# Reading a nanobody's interface with an HPt domain

The target is an HPt domain-containing protein from an unclassified Bacteroidota organism: MPNQASNQYHLTKLYSFIGEEPGPVKEMVVIFLQSSTELLQDISTGITLQDFEKISKAAHKLKPSLDIFGIDDMYDTIREIELNARNKTNPDLIKQRIDQLENRLKPAILQMREDYSL

The starting binder is a 123-residue nanobody: QVQLVESGGGLVQAGGSLRLSCAASESTFSKLAMGWFRQAPGPEREFVATISSSRGYRYYRNSVKGRFTISRDNAKNTVYLQMNNMKPEDTAVYYCAANYRFPGLNEEAFDYWGQGTQVTVSS

Modelled complex:
Amino acid sequence: MPNQASNQYHLTKLYSFIGEEPGPVKEMVVIFLQSSTELLQDISTGITLQDFEKISKAAHKLKPSLDIFGIDDMYDTIREIELNARNKTNPDLIKQRIDQLENRLKPAILQMREDYSL
Amino acid sequence: QVQLVESGGGLVQAGGSLRLSCAASESTFSKLAMGWFRQAPGPEREFVATISSSRGYRYYRNSVKGRFTISRDNAKNTVYLQMNNMKPEDTAVYYCAANYRFPGLNEEAFDYWGQGTQVTVSS
Repeated sequence: MPNQASNQYHLTKLYSFIGEEPGPVKEMVVIFLQSSTELLQDISTGITLQDFEKISKAAHKLKPSLDIFGIDDMYDTIREIELNARNKTNPDLIKQRIDQLENRLKPAILQMREDYSL
Repeated sequence: QVQLVESGGGLVQAGGSLRLSCAASESTFSKLAMGWFRQAPGPEREFVATISSSRGYRYYRNSVKGRFTISRDNAKNTVYLQMNNMKPEDTAVYYCAANYRFPGLNEEAFDYWGQGTQVTVSS
């Protein structure tokens, strides 16, 4: 059954916007999983290529998606990634925060895939 | 770099219908997620409807489900909002919004915005 009480994410905010019908909810989960995977890859590529604009844009796009899916404990982390990449400052901090973000998001993404058989 | 121009706003009687259009200047329009937001006096712009870039999945604020329909015409680089059975609480400035690839449900998710068009529903 779709997860209603997972520690890795929650759907309370999504439900407040679009309701709790399983079809539309699962469709949004599919889009989130695809987008978050692509954005994490963009961040990883940006680190490798020292492409701060790619990092900043990917962090910017990821931030509101995390909020909708109840992963708001990463808000400060992703904001720091976005702002420091935009300003091209503190590259060691950016890398540290990206590691934190990945360590938090990969288990959440895996749990969502399992919860929705994706 | 994406420019959005809304049209179709105006005055309508309660229970009436209005159709909003938003023309986009982007040649890769099919890769844009599109949305409509509205702002009444007071709080921030609120989500009304979004449509995804790839399969055209449509998402609606609960208060407009069954009354409003979002659609897109990729050949014309245009997104539409058909608003039926309109109510005085639908009165707002309506904004077209766009974002590459990812539909969102909140204002922060969208990077490109039109100038807005006034919709007024009289009782």

Numbering runs sequentially along each chain, not by an antibody scheme. All structures and binding outcomes here come from a model, and none has been measured.

The site is mostly helical. The target offers a hydrophobic patch of F17, I18, M28, I31 and I68, with the acidic E27 and E38 nearby and a largely basic stretch running from K57 to S65. The nanobody meets it with CDR2, CDR3 and some framework residues. Each round makes substitutions in the incumbent, the best design so far, and is judged against it.

## CDR3 against the target's helices

Q: In round 1, the binder's F102 rests on the target's S35, and its N106 on the target's I68. How do F102Y and N106S together look for binding?

A: Promising: predicted binding improves, and this design becomes the incumbent. Y102 lies along the target's I31, Q34, S35 and E38 and hydrogen-bonds to E38, while S106 only grazes P64. The broader contact at 102 may outweigh a few losses elsewhere, but the two substitutions cannot be credited separately.

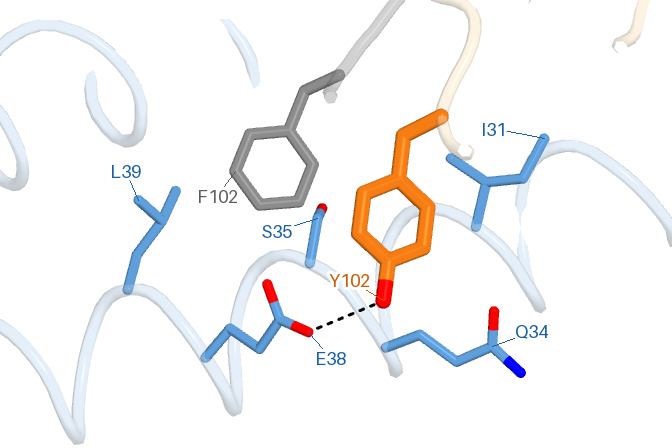
F102Y near the target's I31, Q34, S35 and E38, with the old side chain gray, the new one orange and target residues blue. These views use one predicted model apiece and draw its polar contacts as dashes; the text goes by what most predictions agree on, which may be fewer bonds.

Q: The binder's S106 hardly reaches the target's P64. Does S106I, in round 2, reduce binding?

A: No, predicted binding holds, and serine stays. Isoleucine settles against the target's F17 and P64, but the binder's E108 loses its own contact with P64. Gains and losses may cancel.

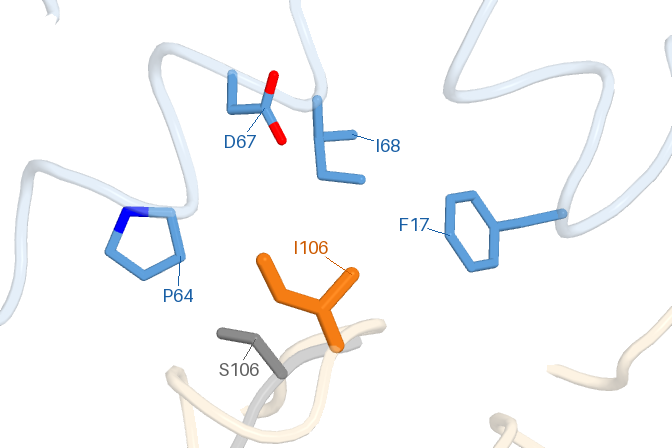
S106I with the target's F17, P64, D67 and I68.

## CDR2 and the acidic residues

Q: The binder's Y57 lies against the target's E27, and its R101 forms a salt bridge with the target's E38. Would round 3's Y57I and R101G likely compromise the binder's hold?

A: Yes, the predicted hold weakens, and both are dropped. The model cannot place this binder reliably, so there are no new contacts to read. Glycine gives up the charge pair and may loosen CDR3, though isoleucine could share the blame.

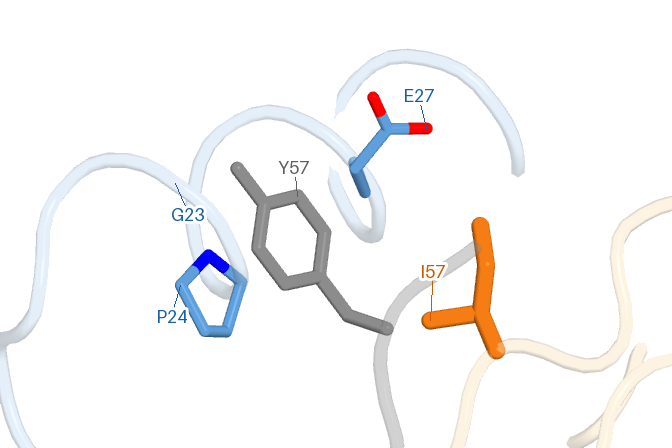
Y57I with the target's G23, P24 and E27.

Q: Round 4 changes only the binder's Y57, the neighbor of the target's E27. Could Y57W boost binding?

A: No, predicted binding stays about level, and tyrosine remains. Tryptophan reaches the target's P24 as well as E27, but extra surface here apparently buys little.

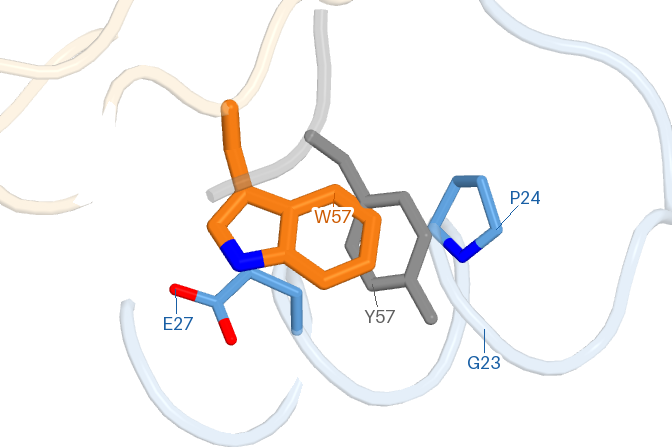
Y57W with the target's G23, P24 and E27.

## The middle of CDR3

Q: The binder's Y102 covers the target's I31, Q34, S35 and E38, with a hydrogen bond to E38. What effect does Y102P have on affinity in round 5?

A: Predicted affinity falls sharply, and the incumbent stands. No dependable arrangement of the complex emerges. Proline removes the aromatic face and restricts the backbone, and either could unseat the loop.

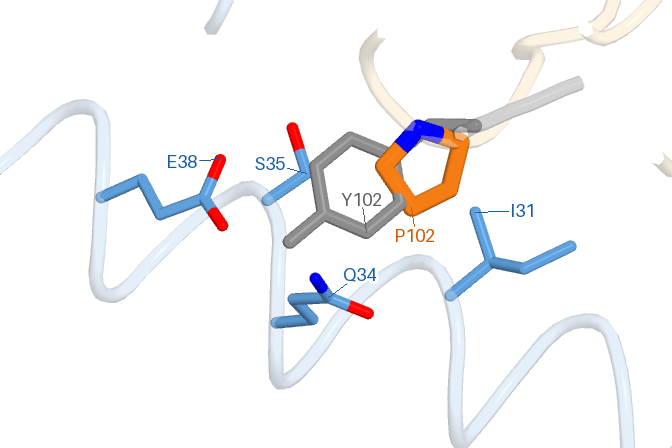
Y102P with the target's I31, Q34, S35 and E38.

Q: Round 6 replaces the same tyrosine, which spans the target's helix from I31 to E38. Up, down or flat: binding after Y102R?

A: Far down in the prediction, so tyrosine stays. Again the binder's placement is uncertain. Arginine could in principle pair with the target's E38, but charge seems a poor replacement for a flat ring on this helix.

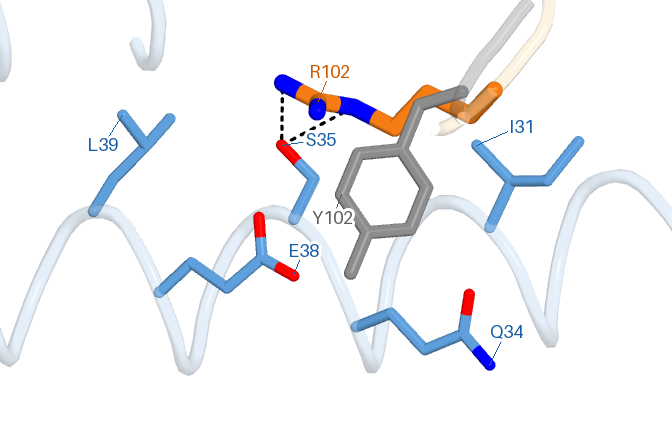
Y102R with the target's I31, Q34, S35, E38 and L39.

Q: Round 7 changes that tyrosine beside the target's E38 along with the binder's L105, which sits on the target's F17, I18 and M28. How do Y102F and L105Y look for binding?

A: Very poor: predicted binding deteriorates greatly, no trustworthy complex appears, and neither is kept. The starting design accommodates F102, so suspicion falls on Y105, which may be too bulky or polar for the hydrophobic patch. The pair does not prove it.

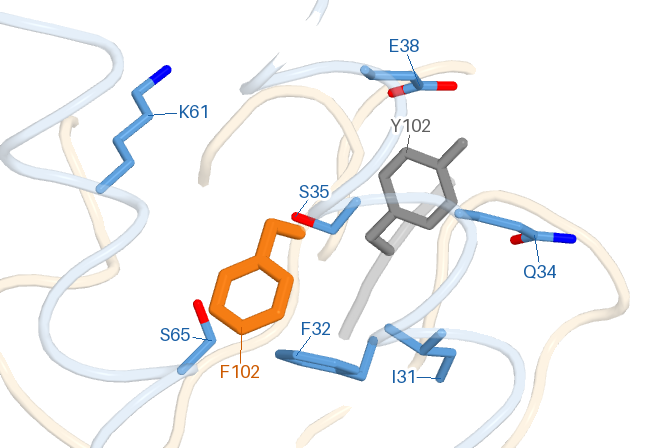
Y102F with the target's I31, Q34, S35 and E38 among the surrounding residues.

## The basic stretch and the CDR2 face

Q: The binder's A109 has no consistent contact with the target. Does A109Q reduce binding in round 8?

A: No, it increases predicted binding and joins the incumbent. Glutamine leans on the target's P64 and hydrogen-bonds to its S65, and the binder's S106 now rests on P64 too. The longer side chain probably bridges a gap that alanine leaves open, delivering an amide to a polar partner.

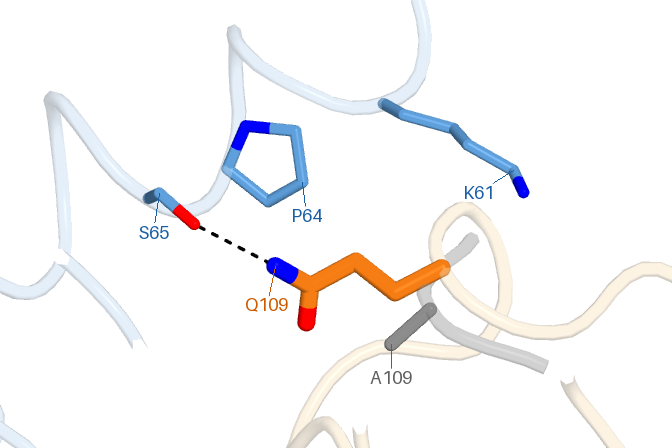
A109Q with the target's K61, P64 and S65.

Q: The binder's Y57 still touches the target's E27, and its Y102 the helix from I31 to E38. Would round 9's Y57H and Y102F compromise the hold?

A: Unlikely; the predicted hold tightens, and both carry forward. H57 stays against the target's E27, while F102 keeps Q34, S35 and E38 but loses I31 and the hydrogen bond. The binder's R101 gains a salt bridge to the target's D42, and its Q109 a hydrogen bond to the target's K61 backbone. Which substitution helps is unresolved, but the hydroxyl at 102 appears dispensable.

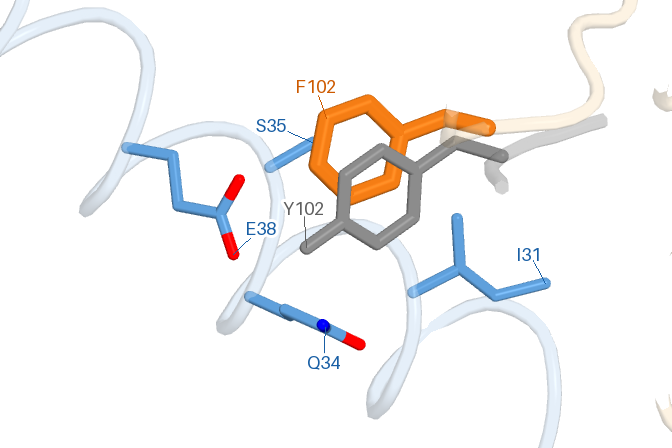
Y102F with the target's I31, Q34, S35 and E38.

Q: The binder's E108 now only rests on the target's H60, without the salt bridge to K63 that it makes in the starting design. Could E108M boost binding in round 10?

A: Yes, the model expects a boost, and methionine enters the incumbent. It lies across the target's H60, K63 and P64, although the binder's R101 loses D42. A flexible nonpolar chain probably suits the ring surfaces and lysine's hydrocarbon stem better than an unpaired charge does.

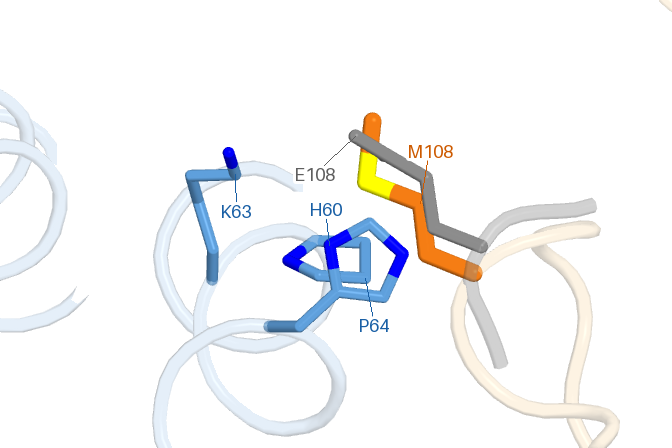
E108M with the target's H60, K63 and P64.

Q: The binder's Y59 contacts the target's P24, E27, M28 and I31 and hydrogen-bonds to E27. How does Y59W affect affinity in round 11?

A: Predicted affinity increases, making this the incumbent. Tryptophan keeps those neighbors, adds the target's I18 and hydrogen-bonds to the P24 backbone instead. The binder's F47 also gains I18. The larger ring probably covers the hydrophobic patch more fully while still offering a hydrogen-bond donor.

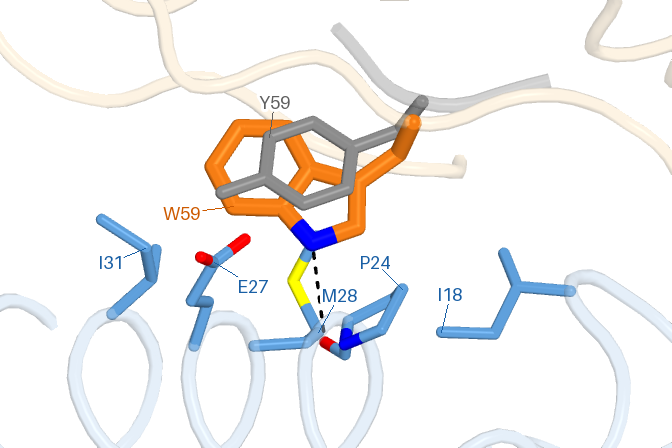
Y59W with the target's I18, P24, E27, M28 and I31.

## The hydrophobic patch and its borders

Q: The binder's L105 nestles among the target's F17, I18, M28 and I68, and its D111 forms salt bridges with the target's K57 and K61. Up, down or flat: binding after round 12's L105W and D111A?

A: Steeply down, by the model, and both are discarded. W105 reaches the target's S65 but loses I18, as do the binder's F47 and W59. A111 makes no lasting contact. Crowding in the patch and the missing salt bridges are both plausible causes.

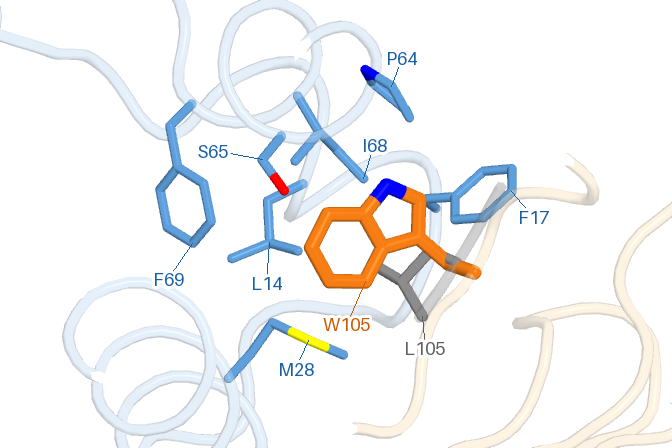
L105W with the target's F17, M28, S65 and I68 among the surrounding residues.

Q: The binder's P103 sits on the target's I31. How does P103L look for binding in round 13?

A: Poor; predicted binding deteriorates, and proline stays. Leucine only brushes the target's M28 and I31, while the binder's F47 loses F17 and its L105 loses I68. Proline may shape the loop so that other residues seat properly.

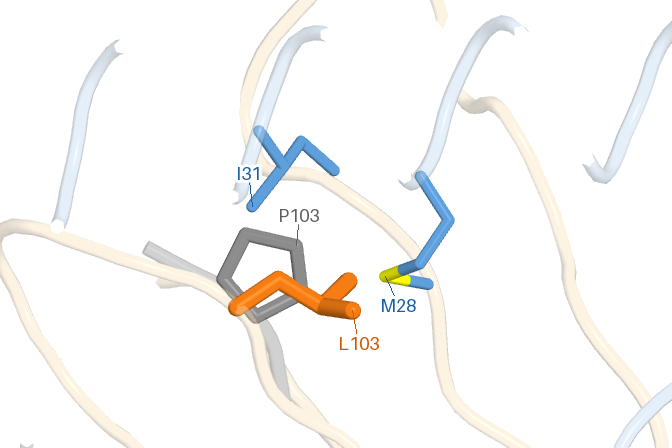
P103L with the target's M28 and I31.

Q: The binder's S106 touches the target's P64, and its D111 pairs with the target's K57 and K61. Do S106Q and D111E reduce binding in round 14?

A: Yes, they reduce predicted binding, and neither is kept. Q106 gains the target's F17 and I68 and a hydrogen bond to D67. However, E111 finds no regular partner, and the binder's N99 and Q109 lose their hydrogen bonds to K61. Glutamate may be too long for this network, though its effect is not isolated.

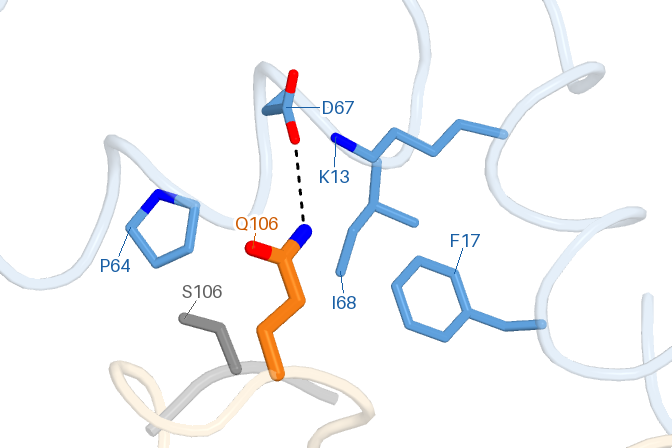
S106Q with the target's F17, P64, D67 and I68.

Q: Round 15 returns to the binder's P103, on the target's I31. Would P103Y likely compromise the hold?

A: Yes, the computed hold is weaker, and the incumbent stands. Tyrosine contacts the target's S35, L39 and K61 instead, and the binder's F102 trades Q34 for M28. The loop seems to shift, and the binder's N99 loses its hydrogen bond to the target's K61.

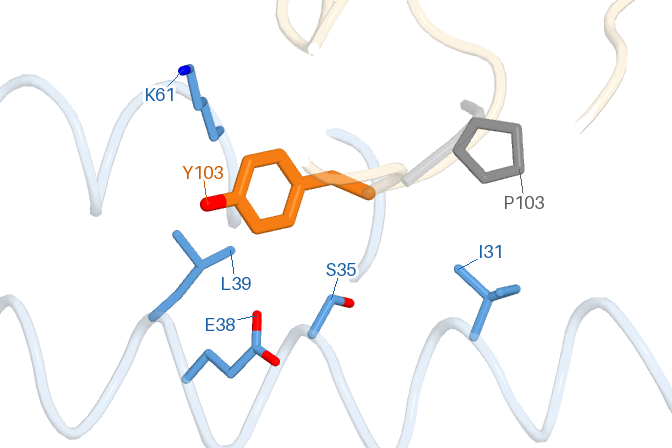
P103Y with the target's I31, S35, L39 and K61, the old binder laid onto the new pose.

Q: The binder's H57 rests against the target's E27. Could H57R boost binding in round 16?

A: No, predicted binding stays roughly level, and histidine remains. Arginine touches E27 without forming a salt bridge. The binder's R101 regains the target's D42, while its framework N62 loses hydrogen bonds to the target's backbone, perhaps an even trade.

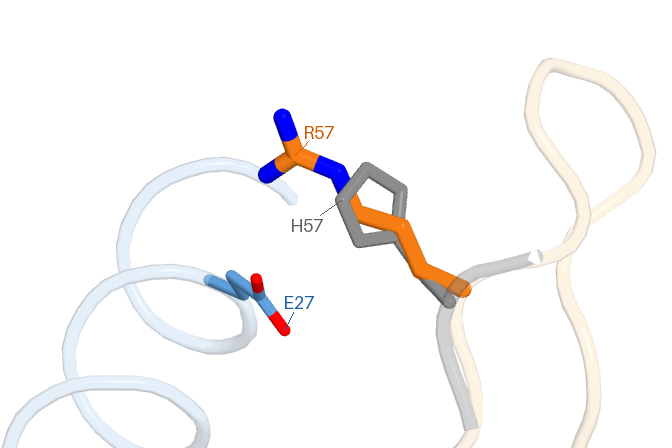
H57R with the target's E27.

Q: The binder's L105 contacts the target's F17, I18, M28 and I68. What does L105V do to affinity in round 17?

A: Predicted affinity decreases, so leucine stays. Valine keeps the target's F17 and I68 but misses I18 and M28. It is probably too short to fill the space.

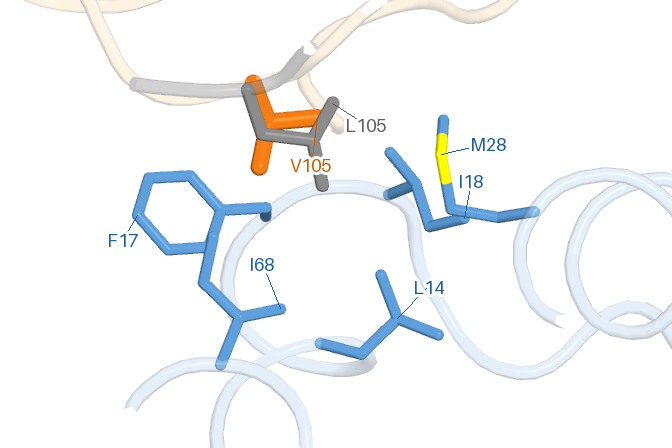
L105V with the target's F17, I18, M28 and I68.

Q: The binder's R101 pairs with the target's E38, and its P103 sits on the target's I31. Up, down or flat: binding after round 18's R101H and P103K?

A: Down in the prediction, and neither carries forward. K103 takes over the salt bridge to the target's E38 and touches S35 and L39, leaving H101 without a stable partner. The binder's W59 loses I18 and I31, and its F47 loses F17. The shift resembles that with P103Y, which points toward the missing proline without clearing R101H.

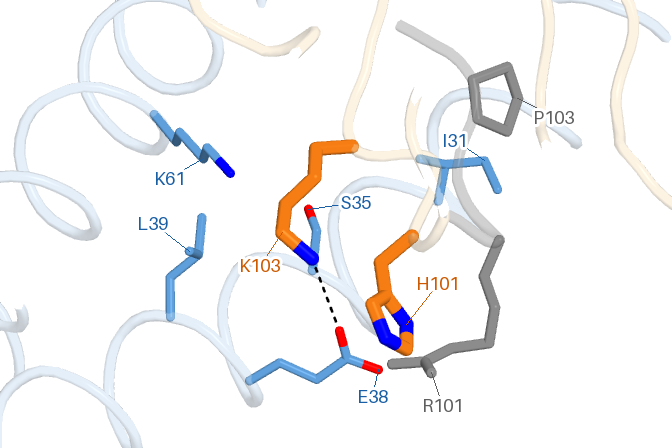
P103K and R101H with the target's I31, S35, E38, L39 and K61, the old binder laid onto the new pose.

## The whole interface

The best design overall comes from round 11: QVQLVESGGGLVQAGGSLRLSCAASESTFSKLAMGWFRQAPGPEREFVATISSSRGHRWYRNSVKGRFTISRDNAKNTVYLQMNNMKPEDTAVYYCAANYRFPGLSEMQFDYWGQGTQVTVSS

It carries Y57H, Y59W, N106S, E108M and A109Q, with position 102 back at phenylalanine. Its predicted binding is far better than the starting design's, and the model is confident of its interface.

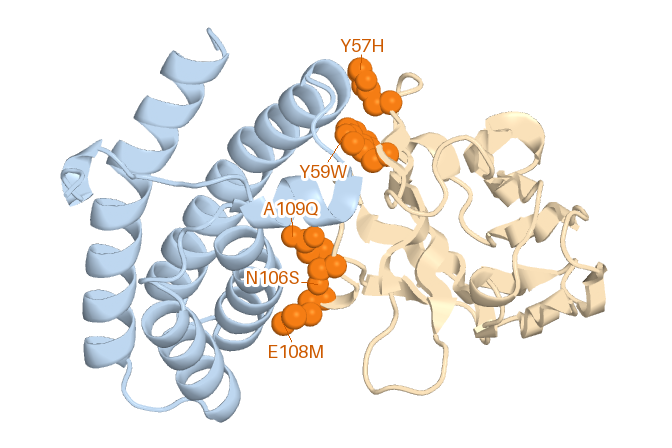
The final complex, with the target pale blue, the binder pale orange and side chains that differ from the start as orange spheres.

What does this target want? The predictions favor close coverage of its hydrophobic patch, by tryptophan at binder position 59 and leucine at 105, with proline at 103 apparently setting the loop's shape. Position 102 prefers an aromatic ring along the target's Q34, S35 and E38. The framework contributes too: the binder's F47 covers the target's F17 and I18, and its N62 and K65 hydrogen-bond to the nearby backbone, though none of these is varied.

Along the basic stretch, the predictions favor nonpolar methionine at binder position 108 and a hydrogen-bonding glutamine at 109. The binder's D111, paired with the target's K57 and K61, and its R101, paired with the target's E38, seem worth keeping, although each is only changed alongside another residue. Binder positions 57 and 106 allow some variety, but added size alone brings no predicted gain.

The predictions argue against replacing the binder's P103, putting proline or arginine at 102, and shortening L105. Large aromatics at 105 also look risky, on the evidence of paired substitutions.